Changes to an antibody Fv against a CYTH domain-containing protein

Target, a CYTH domain-containing protein from Bacteria candidate phyla: MKFEISLKKENLLNIMRRTGYAPEPPAPSGEEVYYRSLGGRYPRFHIYARMLPEEKMAIANLHLDQKQPSYQGMASHGGEYDGQAVELEAARVKSMTG

Starting Fv, numbered sequentially along each chain: VH: QVQLVQSGAEVKKPGASVKVSCKAFGYTFTNYFIHWVRQAPGQGLEWVGWILPETGLTNYAQKFQGRVTMTRDTSISTAYMELSRLRSDDTAVYYCARLDSLYHDEYYLDYWGQGTMVTVSS VL: DIQMTQSPSSVSASVGDRVTIACRASQSIENYLNWYQQRPGKAPQLLIYAASKLASGVPSRFSGSGSGTDFTLTINSLQPEDFATYYCQQSDADPVTFGGGTKLEIK

In silico complex, binder last:
């Protein structure tokens, strides 16, 4: 799920930290990567952020990751659950950045 | 200082539902996941699921999908677990436990409720 | 799912003995492993987290070691209050799973 984060008042790292996200090494694409664990190490939310410095904005791509989805018989909790979890989390993050 | 206090023992018939409460004291309730873990008489520990009180987000063990509902009331710092369509093999002590996990990449159940005995018998 | 296998299922020992309890994961869980102590009729209590770190108030006669798939809880110089059931638990991935338990009994 993609959404915008304004960087006009504070930098992305500060926004991520106060919303409970910790940084990871950047993606090979150059995107900044952040995570927030749930009821254990996994599952966890990841945010991949593309920086748009001229617009003072980041495009956040939020998704829910499992440790290792088995390619046999392991549904990733079904698309309905992951979609609901991601929507709740995006709303939470947006409410804290406003 | 941190304490989880659970509701009292329950006796139920097969096919009924039970709702167990877990009231939190001594910390900011919305900052910590609550796990539910059960233990049948003479048996080991079995994970039922967790709830994040901040958002109400849950995750359940597949065995309980469709029969368990975890909720909370943040105004009274209380988590709930409801198990429906009870069977005799649901007879167990049900524990709530707090996850300490926030920003330290360490995930453990640091405080446990006293347990709630649920007996399912005809 | 990550299966946790504990051994032995029970052990008899005397006060003052040294006891080791093993826990094996079905796949690597790095150091995301906890140990709990459960006395008869009581809730479990956290003993060790992150494979080797002692929880607050836990005596130094308890120690944890291991990483990856193989983990050990060691109790040096057993005390009367140590006769309990011990569970390992992985916190690496949902669903959370516990070992089957090890009952430590007085000889």
């Amino acid at each position: 799920m993609k959404f915008e984060i304004s960087l006009k008042k504070e930098n992305l790292l500060n926004i991520m930290r106060r919303t409970g996200y910790a940084p990871e090494p950047p993606a090979p694409s150059g995107e900044e990567v952040y995570y927030r664990s749930l009821g254990g190490r996994y599952p966890r939310f990841h945010i991949y952020a593309r920086m748009l410095p001229e617009e003072k904005m980041a495009i956040a791509n939020l998704h829910l990751d499992q440790k290792q989805p088995s390619y046999q018989g392991m549904a990733s909790h079904g698309g309905e659950y992951d979609g609901q979890a991601v929507e709740l989390e995006a709303a939470r993050v947006k409410s804290m950045t406003g | 200082q941190v304490q989880l206090v659970q509701s009292g023992a329950e006796v139920k018939k097969p096919g009924a539902s039970v709702k167990v409460s877990c009231k939190a004291f001594g910390y900011t309730f919305t900052n910590y996941f609550i796990h539910w873990v059960r233990q049948a008489p003479g048996q080991g520990l079995e994970w039922v699921g967790w709830i994040l009180p901040e958002t109400g987000l849950t995750n359940y063990a597949q065995k309980f999908q469709g029969r368990v509902t975890m909720t909370r009331d943040t105004s009274i710092s209380t988590a709930y677990m409801e198990l429906s369509r009870l069977r005799s093999d649901d007879t167990a002590v049900y524990y709530c436990a707090r996850l300490d996990s926030l920003y330290h990449d360490e995930y453990y159940l640091d405080y446990w409720g006293q347990g709630t005995m649920v007996t399912v018998s005809s | 799912d990550i299966q946790m296998t504990q051994s032995p299922s029970s052990v008899s020992a005397s006060v003052g003995d040294r006891v080791t309890i093993a826990c094996r994961a079905s796949q690597s869980i790095e150091n995301y492993l906890n140990w709990y102590q459960q006395r008869p009729g009581k809730a479990p209590q956290l003993l060790i987290y992150a494979a080797s770190k002692l929880a607050s108030g836990v005596p130094s006669r308890f120690s944890g070691s291991g990483s990856g798939t193989d983990f050990t809880l060691t109790i040096n110089s057993l005390q009367p209050e140590d006769f309990a059931t011990y569970y390992c638990q992985q916190s690496d991935a949902d669903p959370v799973t516990f070992g089957g338990g090890t009952k430590l009994e007085i000889k």

Every structure and binding effect described here is computed, not measured.

1. Heavy-chain S101, in CDR-H3, has no steady target contact. What happens to predicted binding with S to A at position 101? Result: It improves, and this becomes the working design. A101 only grazes target R36, but heavy-chain H104 now rests against target A22 and Y35, suggesting that the loop settles differently. Heavy-chain D105 loses its salt bridge to target R44, and light-chain Y32 its hydrogen bond to target R41.

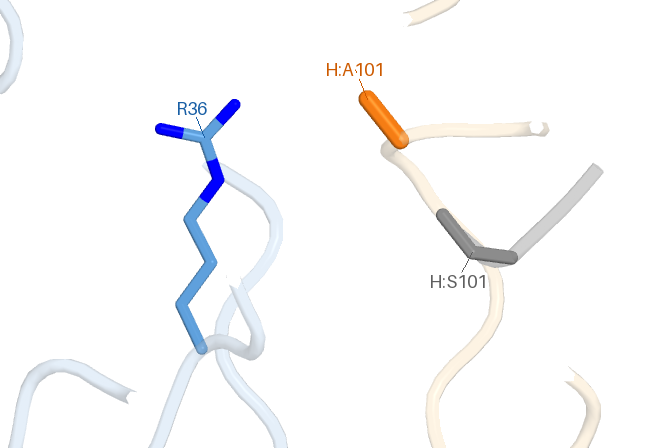
Heavy-chain S to A at position 101 near target R36, with the old side chain gray, the new orange and the target blue. Each close-up shows one of several predicted models, with close polar atoms joined by dashes; the description keeps to bonds found in a majority of the models.

2. Light-chain D92, in CDR-L3, forms salt bridges with target R41 and K67 and a backbone hydrogen bond with Y42. Would D to I at position 92 bind less well than the working design? Result: Yes, far less well, by prediction. No reliable structure emerges, but isoleucine cannot pair with either positive charge, a plausible cause.

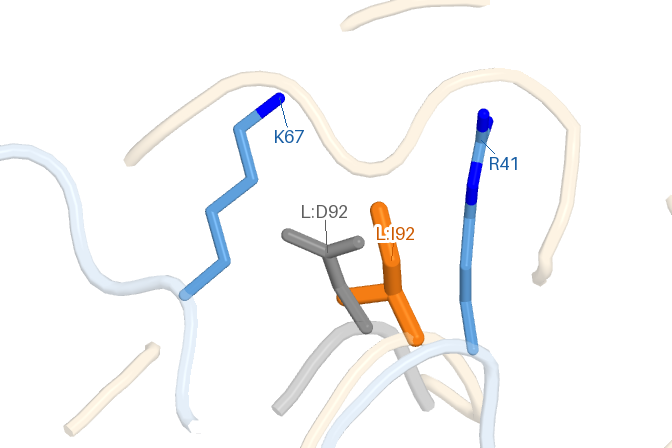
Light-chain D to I at position 92, with target R41 and K67.

3. Light-chain V96, in CDR-L3, makes no lasting target contact. Suppose V to L at position 96 is introduced: what happens to binding? Result: Little change is predicted, and valine stays. Leucine brushes target G40, apparently adding little, while heavy-chain H35 loses its hydrogen bond to target G39.

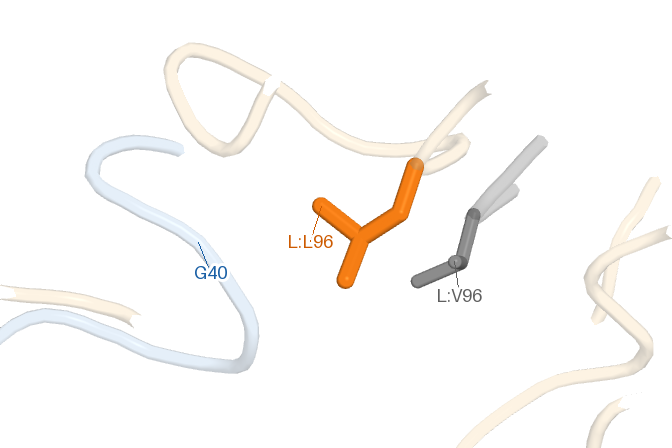
Light-chain V to L at position 96, with target G40.

4. Light-chain Y32, in CDR-L1, lies against target R41. What does Y to R at position 32 do to affinity? Result: It sharply lowers predicted affinity. The arginine still touches target R41, so the like charges probably repel. Heavy-chain H35 and W50 also lose contact with target G39.

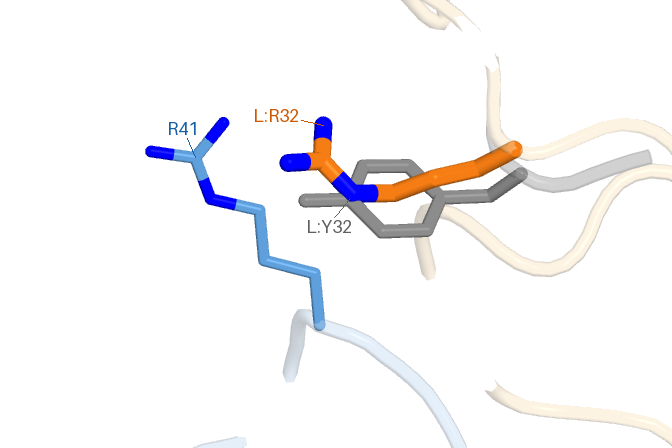
Light-chain Y to R at position 32, with target R41.

5. Heavy-chain Y103, in CDR-H3, has no stable target contact in the working design. Does Y to S at position 103 improve binding, or is it a liability? Result: It improves predicted binding and joins the working design. Serine only skims target S37, so direct contacts do not explain the gain.

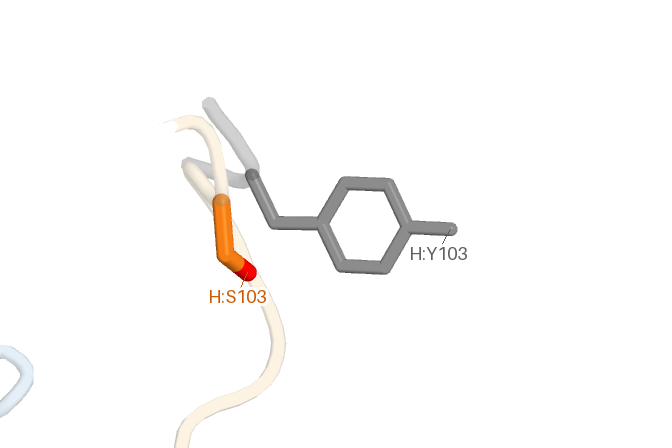
Heavy-chain Y to S at position 103.

6. Heavy-chain H104, in CDR-H3, touches target A22 and Y35 and hydrogen-bonds to the G20 backbone, while its own backbone bonds to Y35. What happens to binding with H to D at position 104? Result: Predicted binding weakens. Aspartate keeps the other contacts but loses the bond to target G20, perhaps because it cannot donate a hydrogen bond.

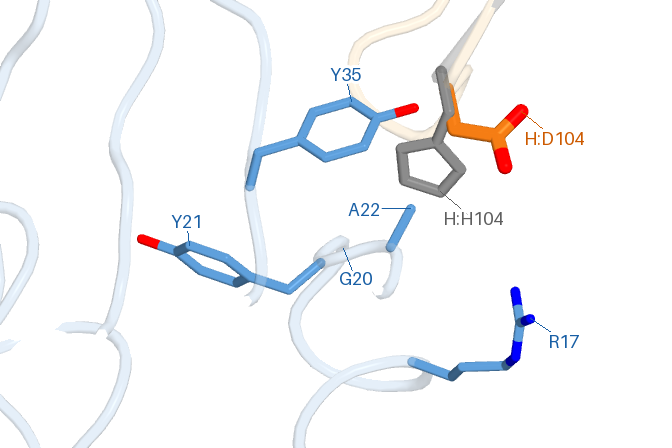
Heavy-chain H to D at position 104, with target G20, A22 and Y35.

7. Heavy-chain Y107, in CDR-H3, covers target S37, G40 and R41 and hydrogen-bonds to S37. Would Y to F at position 107 bind less well than the working design? Result: No, it is predicted to bind about as well, and tyrosine stays. Phenylalanine keeps the packing without the hydrogen bond, suggesting that the hydroxyl is dispensable.

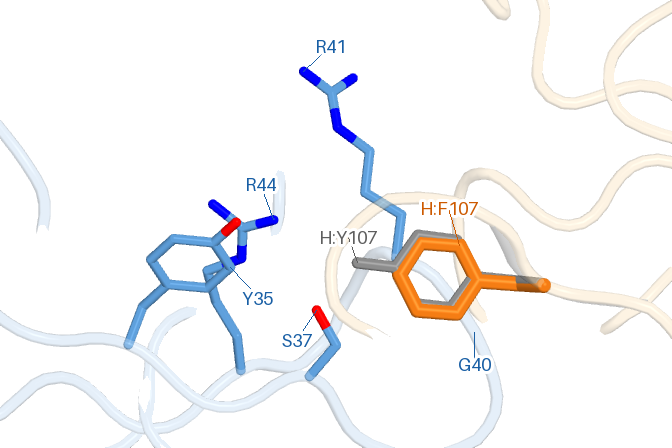
Heavy-chain Y to F at position 107, with target S37, G40 and R41.

8. Heavy-chain E54, in CDR-H2, forms salt bridges with target R36 and R92. Suppose E to Q at position 54 is introduced: how does binding respond? Result: Hardly any change is predicted, and glutamate stays. Glutamine hydrogen-bonds to target R36 and still leans on R92, so a neutral polar group seems sufficient.

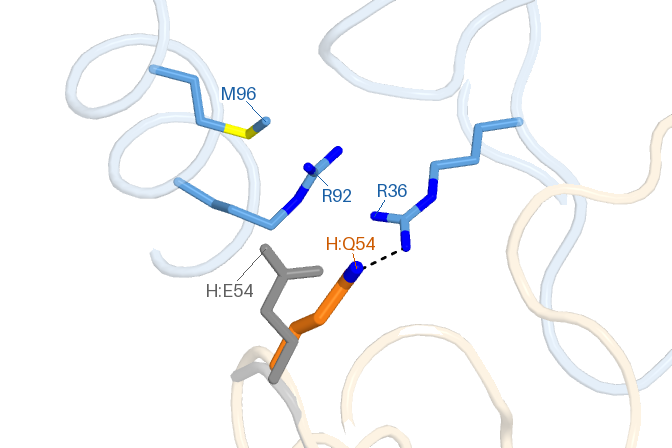
Heavy-chain E to Q at position 54, with target R36 and R92.

9. Heavy-chain L57, in CDR-H2, nestles among target L38, F45, Y81, A85 and L88. What does L to W at position 57 do to affinity? Result: It greatly lowers computed affinity. Tryptophan reaches target E89 but loses L38 and Y81, and heavy-chain E54 and T55 stop packing against target R92. The ring is probably too bulky for this hydrophobic patch.

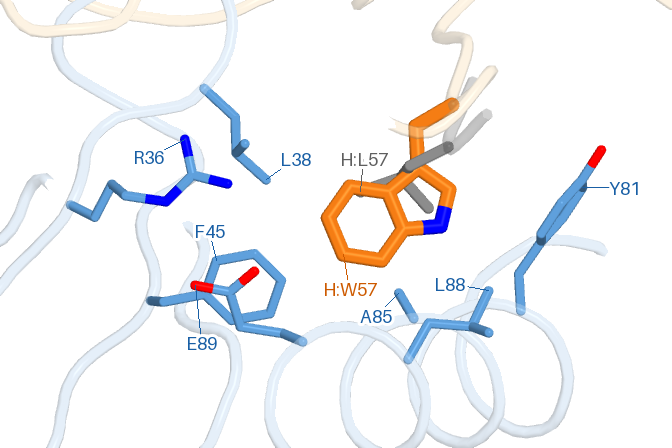
Heavy-chain L to W at position 57, with target L38, F45, Y81, A85, L88 and E89.

10. Heavy-chain W50, in CDR-H2, sits against target L38 and G39. Does W to N at position 50 improve binding, or is it a liability? Result: It is a large predicted liability. Asparagine scarcely reaches target L38, and heavy-chain H35 loses its hold on target G39. A small polar group likely cannot replace the broad ring.

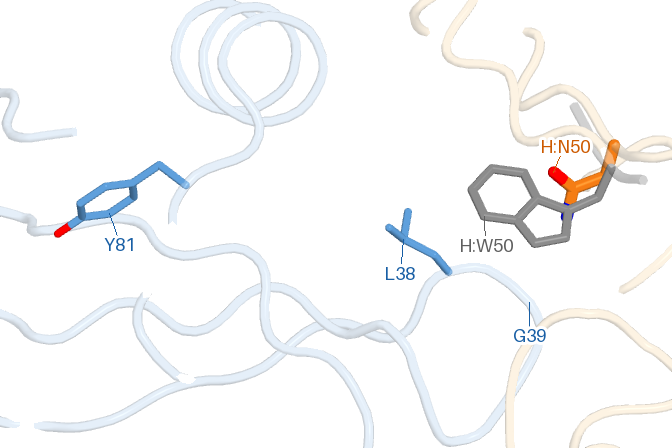
Heavy-chain W to N at position 50, with target L38, G39 and Y81.

11. Light-chain S28, in CDR-L1, hydrogen-bonds through its backbone to target K67. What happens to binding with S to R at position 28? Result: Predicted binding is roughly unchanged, and serine stays. The bond persists, presumably because it needs no particular side chain.

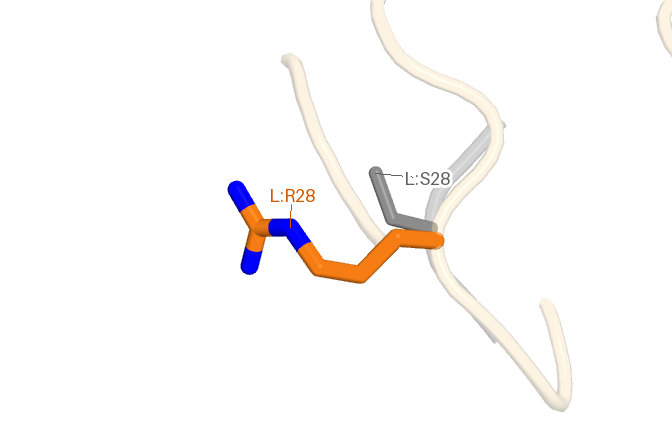
Light-chain S to R at position 28.

12. Heavy-chain Y107 bonds to target S37 and lies over S37, G40 and R41. Would Y to K at position 107 bind less well than the working design? Result: Yes, modelled binding is weaker. Lysine hydrogen-bonds to target S37 and the L38 backbone but no longer touches R41, and other heavy-chain contacts with target G20 and G39 are lost. A flexible, positive side chain probably suits the neighboring arginine less than a ring does.

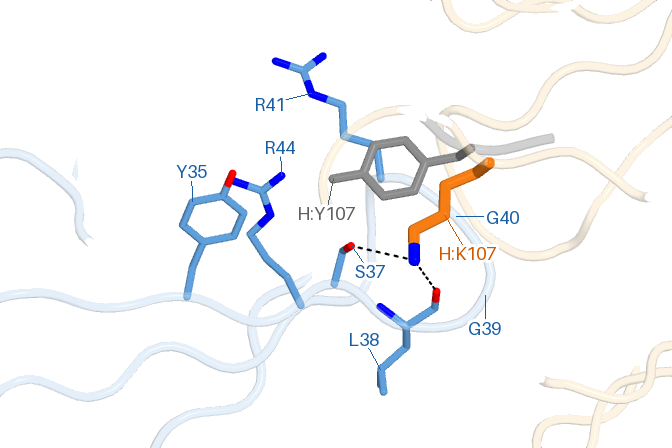
Heavy-chain Y to K at position 107, with target S37, L38, G40 and R41.

13. Light-chain D94, in CDR-L3, touches target P43 and shares a backbone hydrogen bond with Y42. Suppose D to L at position 94 is introduced: what happens to binding? Result: Little change is expected, and aspartate stays. Leucine keeps both contacts, which apparently need no charge. Heavy-chain H35 and W50 lose contact with target G39, so that loss alone is unlikely to explain designs 4 and 10.

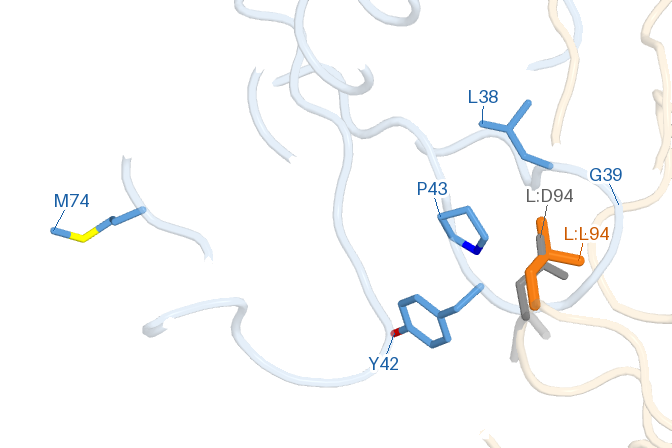
Light-chain D to L at position 94, with target Y42 and P43.

14. Light-chain S91, in CDR-L3, bonds backbone to backbone with target R41. What does S to Y at position 91 do to affinity? Result: It lowers predicted affinity steeply. The bond survives and heavy-chain D105 pairs with target R44, but heavy-chain E54, L57 and H104 lose interactions with target R92, F45 and Y35, respectively. The added bulk may shift the whole interface.

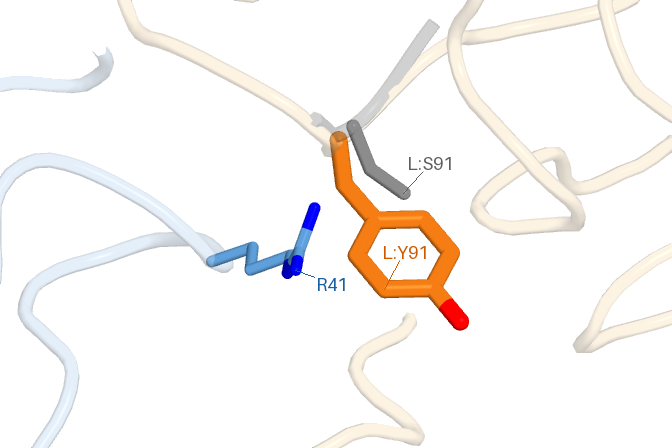
Light-chain S to Y at position 91, with target R41.

15. Heavy-chain Y107 rests its ring on target S37, G40 and R41. Does Y to G at position 107 improve binding, or is it a liability? Result: It is a severe predicted liability. Glycine gains a backbone hydrogen bond to target G39 but gives up all the ring's contacts. Taken with phenylalanine and lysine, this suggests that packing matters most here.

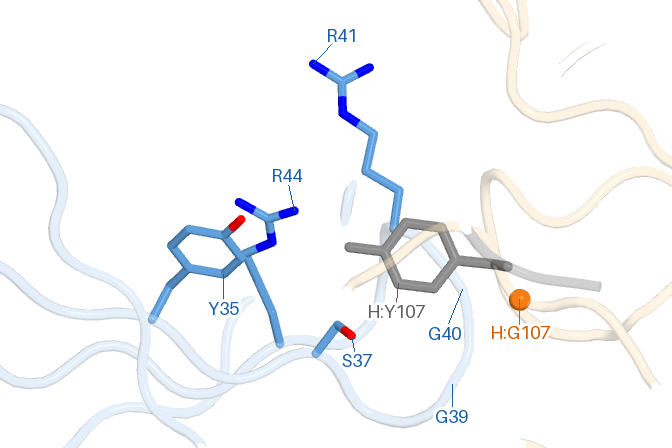
Heavy-chain Y to G at position 107, with target S37, G39, G40 and R41.

The best design carries two heavy-chain changes, S to A at position 101 and Y to S at position 103. Its interface is confidently modelled, and it is predicted to bind far better than the start.

Final sequence: VH: QVQLVQSGAEVKKPGASVKVSCKAFGYTFTNYFIHWVRQAPGQGLEWVGWILPETGLTNYAQKFQGRVTMTRDTSISTAYMELSRLRSDDTAVYYCARLDALSHDEYYLDYWGQGTMVTVSS VL: DIQMTQSPSSVSASVGDRVTIACRASQSIENYLNWYQQRPGKAPQLLIYAASKLASGVPSRFSGSGSGTDFTLTINSLQPEDFATYYCQQSDADPVTFGGGTKLEIK

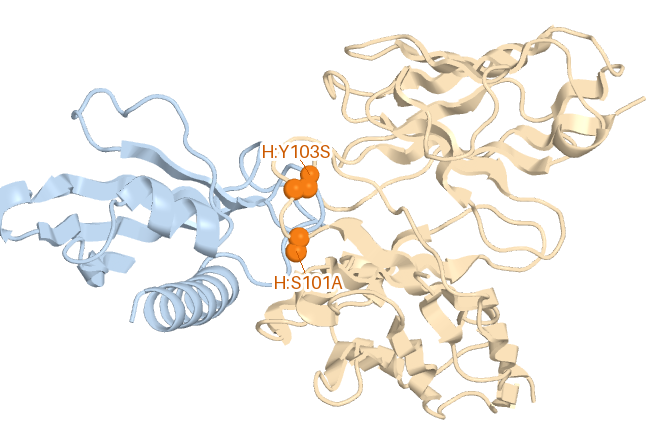
The final complex, with the target pale blue, the binder pale orange and the changed side chains as orange spheres.

The predictions favor a binder that grips the target loop from L38 to P43. On the heavy chain, that means aromatic rings at 50 and 107, leucine rather than tryptophan at 57, histidine rather than aspartate at 104, and alanine and serine at 101 and 103. On the light chain, they favor an acid at 92 facing target R41 and K67, tyrosine at 32 and a small residue at 91. Heavy-chain 54 and light-chain 28, 94 and 96 tolerate the changes tried. The predictions argue against placing positive charge beside target R41, removing the rings that cover the loop, and adding bulk at heavy-chain 57 or light-chain 91.